A nanobody against the ribosomal silencing factor RsfS

How do you hold on to a surface that is oily in the middle and charged at the edges? That is the problem posed by this site on RsfS, a ribosomal silencing factor from an unclassified Candidatus Omnitrophota bacterium. Its strands and helices expose aromatic and aliphatic side chains, flanked by acidic and basic ones. A binder has to cover the greasy parts without stranding polar groups away from water.

The target sequence is: MQPKRIALLSRDAALDKKAENPVILDVGKLTSVARYFVITHGNSDRHVKAIAENIIDTAKSKHLKVYHREGLEDGRWVLLDLGNVLVHVFYRETRDFYGLERLWGDAKKV

The starting nanobody is: QVQLVESGGGLVQPGRSLRLSCAASGYTGVFSLMAWYRQAPGKQRELVASIFIDGRTYYADSVKGRFTISRDNGKNTVYLQMNSLKPEDTAVYYCNVGPPPYWGQGTQVTVSS

Computed backbone of the complex, before any changes:
């Protein structure tokens, strides 16, 4: 599956669990770490966990490998590594605080 | 258990330099983002600089050109080189890493005649 379709699938899976303000950043010309970042948030640790788990389940249903996951247990900042797509699910207050989007402020939004 | 240990703070005269370091122990991976925050008395904690796993950096405008953040992924350590220090840089400096997020206990930097 093409990286952009994986990013869109991840965004849609997040929205299915009412994730807020999802953003897809095209970072392929800026870093070799990934082609796309998908960034969104939930309003509680349980909401963040539900969003992240639905993305994992959706990826598995499409036979996509989840290479790595961090932060799922505490629900404050979750990273899901889908290879060419990195998904960040934040608790609402931590999204702006850690400045990930400022770090990538020159990336094009999809 | 993950522990962050900051070092390198102190009292210096204006115009001098300090180098902060923060080593993470108890974590087997490499953190995607490492950062320095600072908090002056009576103010909110603010982001000073951050560095992503690939070396991409961000700097607050107040420190751009004077401070340099770097990281050693093999040692899970982040550094802050602080040049041309000003009294306005006086604060407790905290290191931060994630995901998952962890915080150091802070190191005092005081810039005074």
């Amino acid at each position: 599956m093409q990286p952009k379709r994986i990013a869109l699938l991840s965004r849609d899976a997040a929205l299915d669990k009412k994730a807020e303000n999802p953003v897809i950043l095209d970072v392929g010309k800026l870093t070799s770490v990934a082609r796309y970042f998908v960034i969104t948030h939930g309003n509680s640790d349980r909401h963040v966990k539900a969003i992240a788990e639905n993305i994992i389940d959706t990826a598995k249903s499409k036979h996509l490998k989840v290479y790595h996951r961090e932060g799922l247990e505490d629900g404050r900042w979750v990273l899901l590594d889908l290879g060419n797509v990195l998904v960040h699910v934040f608790y609402r207050e931590t999204r702006d605080f850690y400045g990930l989007e400022r770090l990538w402020g020159d990336a094009k939004k999809v | 258990q993950v522990q962050l240990v900051e070092s390198g703070g102190g009292l210096v005269q204006p115009g001098r330099s300090l180098r902060l370091s923060c080593a993470a122990s108890g974590y087997t991976g490499v953190f995607s983002l490492m950062a320095w925050y600072r908090q002056a008395p009576g103010k909110q904690r603010e982001l000073v600089a951050s560095i992503f796993i690939d070396g991409r950096t961000y700097y607050a405008d107040s420190v751009k050109g004077r401070f340099t953040i770097s990281r050693d992924n093999g040692k899970n350590t982040v550094y802050l080189q602080m040049n041309s220090l000003k009294p306005e840089d006086t604060a407790v400096y905290y290191c931060n890493v994630g995901p998952p997020p962890y915080w150091g206990q802070g190191t005092q930097v005081t810039v005074s005649s």

We number each chain sequentially, without an antibody numbering scheme. Every structure and every effect on binding here is computed, and none is measured.

At the outset, the nanobody's CDR2 covers target V33, F37, L103 and W104. Its CDR3 prolines lie along target E70, W77, L79 and Y98, while framework Y37 and W103 meet target F97. Substitutions are always in the nanobody, and each mutant is built on and compared with the current lead, initially this starting design.

We begin with S32A/G98L. In CDR1, S32 grazes target L79, and in CDR3, G98 grazes target W77. This mutant should bind less tightly than the current lead. The alanine makes the same faint contact, and the leucine reaches target W77 and Y98, but binder N96 loses target Y98, P101 loses target W77, and F52 loses target V33. The leucine may be displacing its neighbours, though the two substitutions are not separated here.

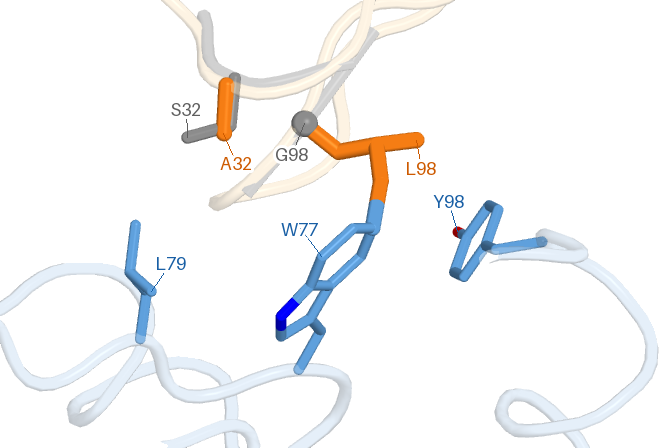
G98L and S32A near target W77, L79 and Y98, with old side chains in gray, new ones in orange and target residues in blue. In every panel, a dashed line is a polar contact in that particular model; only those that persist from model to model count as bonds in the text.

Next comes S50F/G98F, which replaces the same glycine and a CDR2 serine that brushes target L103. In silico, affinity falls far below that of the current lead. The model cannot place this mutant reliably, so we have no new contacts to read. Either ring could be too large for the space it inherits.

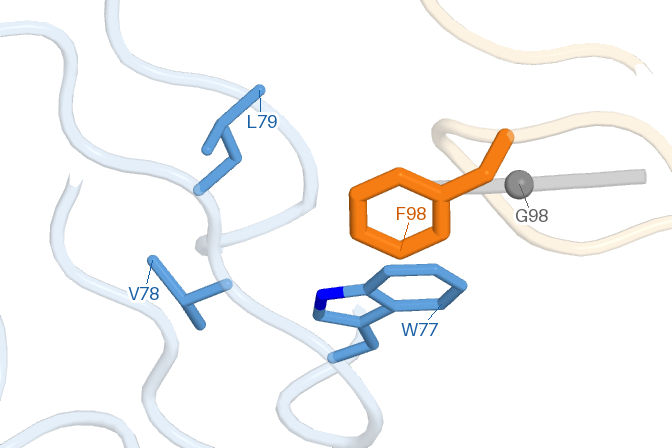
G98F with target W77, V78 and L79.

Now take D54L/G98L. In CDR2, D54 hydrogen-bonds to target T31 and rests against V33, while G98 lightly touches target W77. The prediction is a large loss of affinity, and no dependable binding arrangement emerges. Leucine cannot supply the aspartate's hydrogen bond, which may add to any crowding in CDR3.

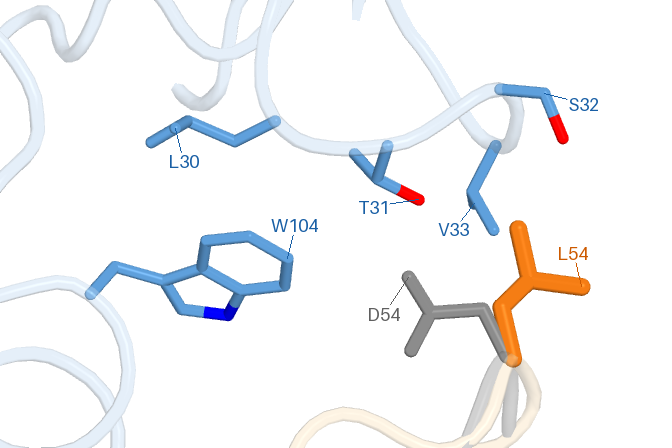
D54L with target L30, T31, S32, V33 and W104, the mutant superimposed on the earlier design's pose.

Y27F/D54S changes two hydrogen-bonding residues: Y27 in CDR1, which bonds to target E70, and D54, which bonds to target T31. The computed outcome is a loss of binding. The position on the target is again uncertain. Phenylalanine lacks the hydroxyl, and serine is shorter than aspartate and uncharged, so either polar link may have been weakened or broken.

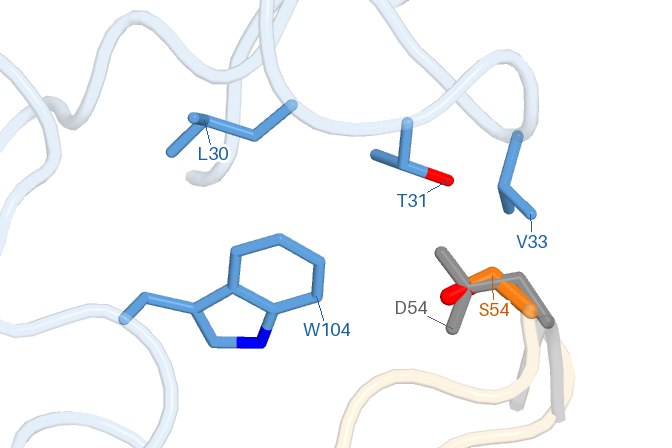
D54S with target L30, T31, V33 and W104.

G98R alters only the glycine that skims target W77. This mutant should bind far less tightly than the current lead, and the model finds no convincing way to dock it. Arginine often stacks well against tryptophan, but here there may be no room for it, or the loop may need a backbone shape that favors glycine.

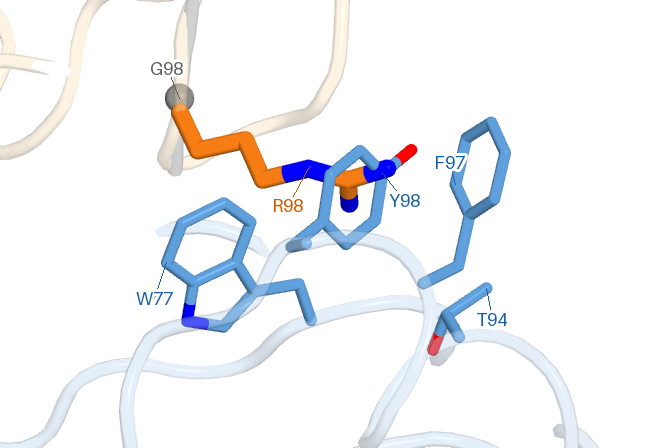
G98R with target W77, T94, F97 and Y98, the mutant superimposed on the earlier design's pose.

Consider V30S/R56K. In CDR1, V30 has no persistent contact with the target. In CDR2, R56 lies against target L103 and W104, hydrogen-bonds to the L103 backbone and forms a salt bridge with D106. In silico, affinity improves, and this mutant becomes the current lead. Lysine keeps the packing and the salt bridge but drops the hydrogen bond, and the serine stays off the target. These contacts do not explain the gain, and we cannot assign it to either substitution.

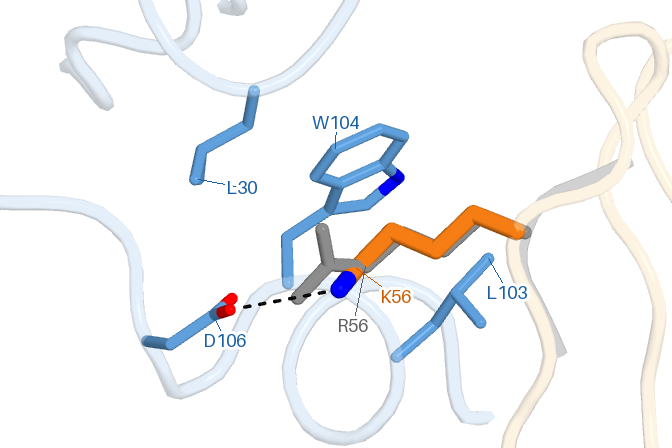
R56K with target L30, L103, W104 and D106.

F52Y adds a hydroxyl to the CDR2 ring that sits among target V33, F37, L100, L103 and W104. We get a predicted gain in affinity, so the tyrosine joins the current lead. It retains these partners except L100 and makes no evident new hydrogen bond. The substitution stands alone and earns the credit, but the reason is unclear. Perhaps the ring settles a little differently in its hydrophobic patch.

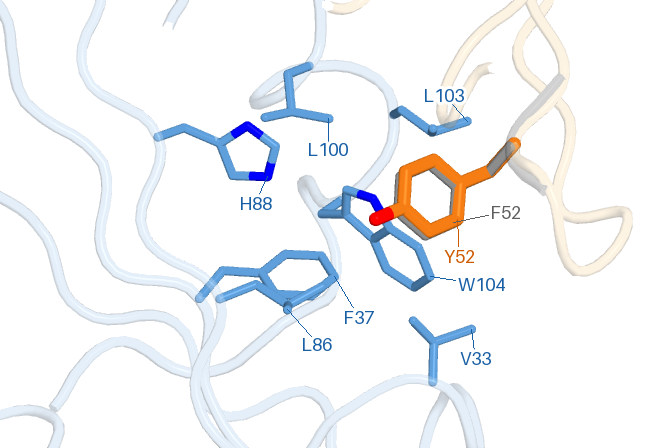
F52Y with target V33, F37, L86, H88, L100, L103 and W104.

With P99F/P100Y we turn to the CDR3 prolines, P99 against target W77 and L79, and P100 against target E70. The modelled outcome is a large loss of binding. The nanobody shifts, carrying F99 to target V33, F37 and L86, and Y100 to target L79. CDR1 picks up contacts with target L30, T31 and V33, but binder L33 leaves target W77, and binder Y37 loses both its packing and its backbone hydrogen bond with target F97. Those compact, rigid prolines probably help set the whole binding orientation.

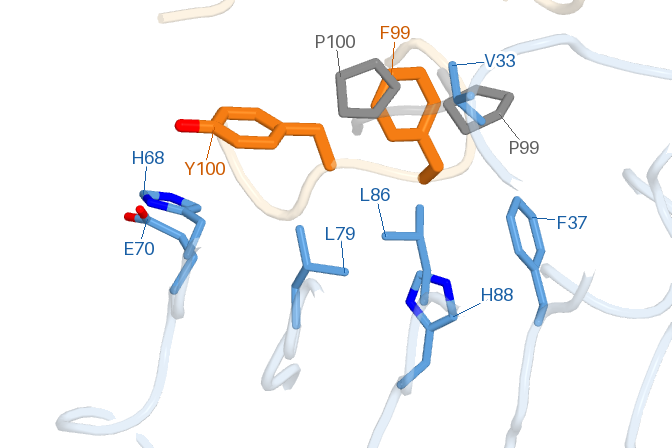
P99F and P100Y with target V33, F37, H68, E70, L79, L86 and H88, the old binder superimposed on the new pose.

S30P/G98P replaces a CDR1 serine with no lasting target contact and the glycine that just reaches target W77. This mutant should bind much less tightly than the current lead. The proline at 98 presses against W77, but binder P101 loses that tryptophan, N96 loses target Y98, and D54 loses target V33. As with leucine, a contact at 98 seems to come at the neighbours' expense, although either proline could also distort its loop.

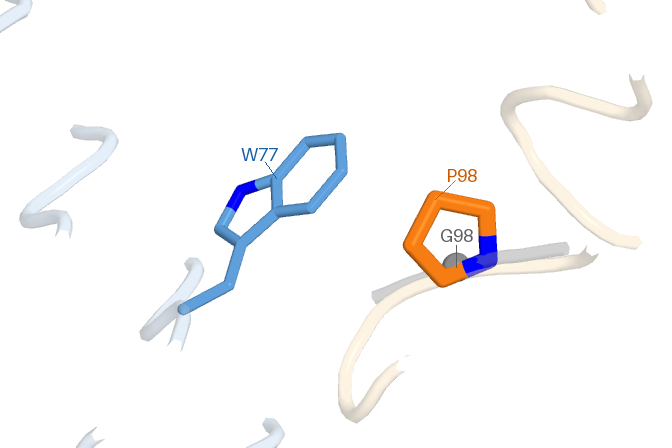
G98P with target W77.

In S32L/D54I, the outgoing serine brushes target L79, and the outgoing aspartate bonds to target T31 and touches V33. In silico, affinity declines sharply. Binder L32 now sits against target L79, and K56 gains a hydrogen bond to the target L103 backbone. However, I54 meets T31 without a hydrogen bond, and binder Y52 loses target V33. The missing polar link is a plausible cause, since every mutant lacking D54 has fared worse, always with a second substitution present.

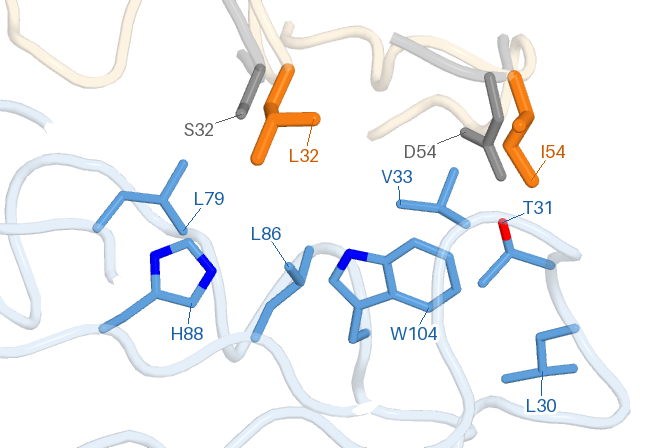
D54I and S32L with target L30, T31, V33, L79, L86, H88 and W104.

P101M replaces the CDR3 proline that lies against target W77 and Y98. The prediction is a loss of affinity. Methionine keeps Y98 and exchanges W77 for target R76, while binder N96 gains a hydrogen bond to Y98 and P99 reaches target E70. The added contacts do not compensate, perhaps because a long, flexible side chain fits this spot poorly.

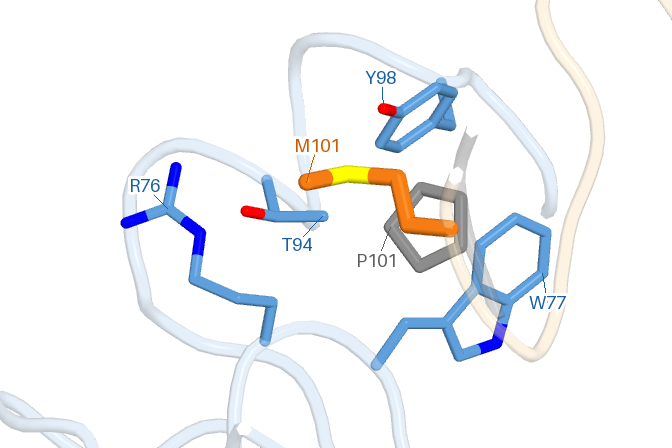
P101M with target R76, W77, T94 and Y98.

Now we see G98L by itself, replacing the glycine at the edge of target W77. The computed outcome is a large loss of binding. Leucine again contacts target W77 and Y98, while binder P101 loses the former and binder W103 loses the latter. This time the damage belongs to position 98 alone, which supports the inference that a side chain there disturbs how the nanobody meets these two rings.

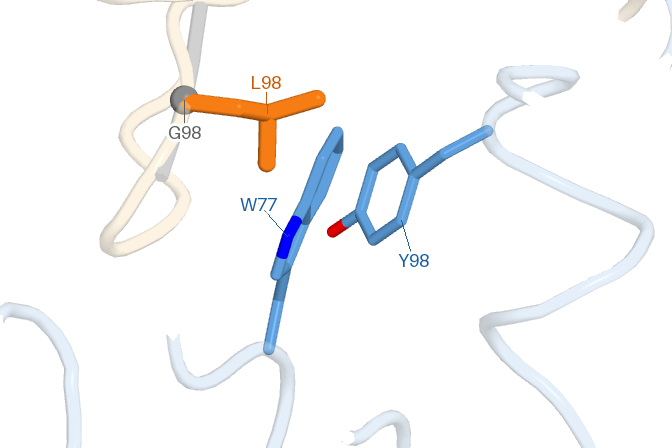
G98L with target W77 and Y98.

Y52F/P100E removes the hydroxyl from the ring contacting target V33, F37, L103 and W104, and replaces the proline beside target E70. This mutant should bind far less tightly than the current lead. The phenylalanine regains target L100 but loses V33, and the glutamate only grazes target E70 and G71. Binder L33 and P99 find new contacts, but N96 and P101 lose their hold on the target's aromatic rings. The reversion undoes an earlier predicted gain, and placing a glutamate beside E70 probably adds charge repulsion.

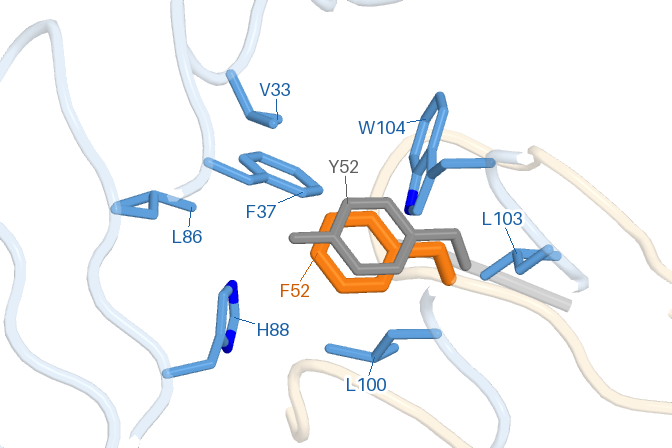
Y52F with target V33, F37, L86, H88, L100, L103 and W104.

S32L/G55S changes the serine that skims target L79 and a CDR2 glycine with no regular target contact. In silico, affinity improves, and both substitutions enter the current lead. The leucine nestles against L79, binder K56 gains the hydrogen bond to the target L103 backbone, and S55 stays clear of the target. Better hydrophobic contact is a reasonable explanation, though the serine may contribute indirectly. The result also points toward D54I as the trouble in the earlier pairing with S32L.

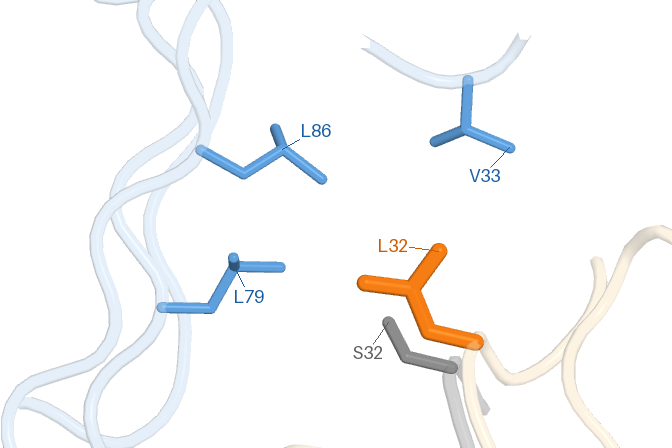
S32L with target V33, L79 and L86.

P99H/P100I revisits the prolines, P99 on target W77 and L79, and P100 on target E70. We get a large predicted loss of affinity, with no trustworthy placement of the nanobody. A second, chemically different pair of replacements suggests that the loop depends on proline's shape, though we cannot say which position matters more.

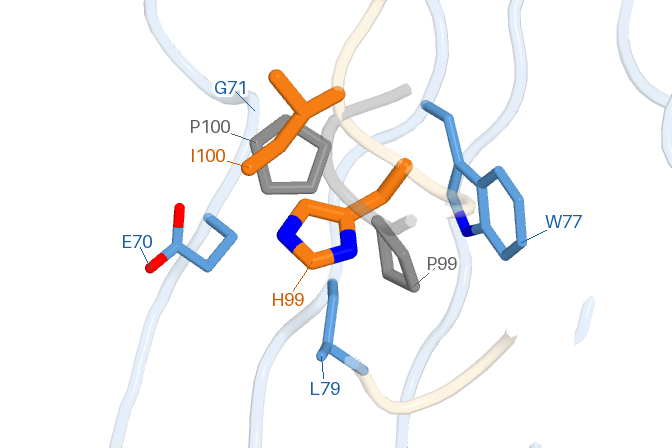
P99H and P100I with target E70, G71, W77 and L79.

In I53L/P101S, the CDR2 isoleucine only brushes target V33, and the proline contacts target W77 and Y98. The modelled outcome is no real change in binding, so the current lead stays. Leucine remains marginal, while serine gives up W77 but both touches and hydrogen-bonds to Y98. Binder D54 adds packing against target T31, and N96 loses Y98. The serine's hydrogen bond may offset what is lost, which methionine could not do in the same way.

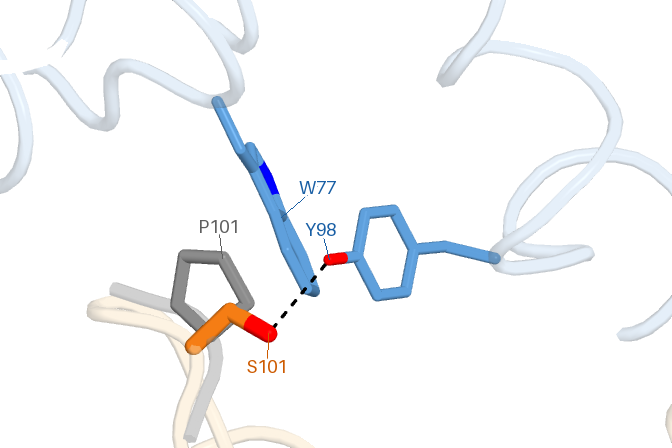
P101S with target W77 and Y98.

The best design overall therefore carries V30S/S32L/F52Y/G55S/R56K. It is predicted to bind far better than the starting nanobody, with moderate confidence in the modelled interface.

Its sequence is: QVQLVESGGGLVQPGRSLRLSCAASGYTGSFLLMAWYRQAPGKQRELVASIYIDSKTYYADSVKGRFTISRDNGKNTVYLQMNSLKPEDTAVYYCNVGPPPYWGQGTQVTVSS

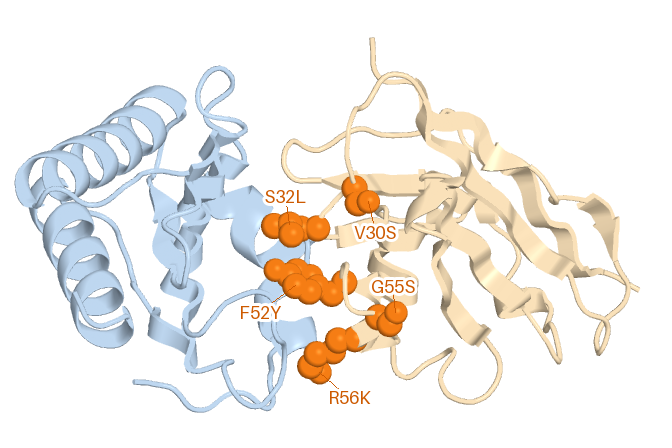
The final complex, with the target in pale blue, the binder in pale orange and the side chains that differ from the start as orange spheres.

So what does this target want? In CDR2, the predictions favor an aromatic ring at 52, tyrosine over phenylalanine, against target V33, F37, L103 and W104. They favor aspartate at 54 for the hydrogen bond to target T31, and a long, positive side chain at 56 to cross L103 and W104 and pair with D106. Binder Y58 lies alongside, on target R102 and L103. Leucine at 32 appears to suit target L79, while binder L33 covers target W77, and framework Y37 and W103 hold the helix bearing target F97 and Y98.

In CDR3, the predictions favor glycine at 98 and prolines at 99 and 100, with proline or possibly serine at 101. They argue against added bulk in this loop, a hydrophobic residue at 54, and probably a negative charge facing target E70. Above all, they favor preserving the existing fit around target W77 and Y98, where a larger side chain can make new contacts and still lower the predicted affinity.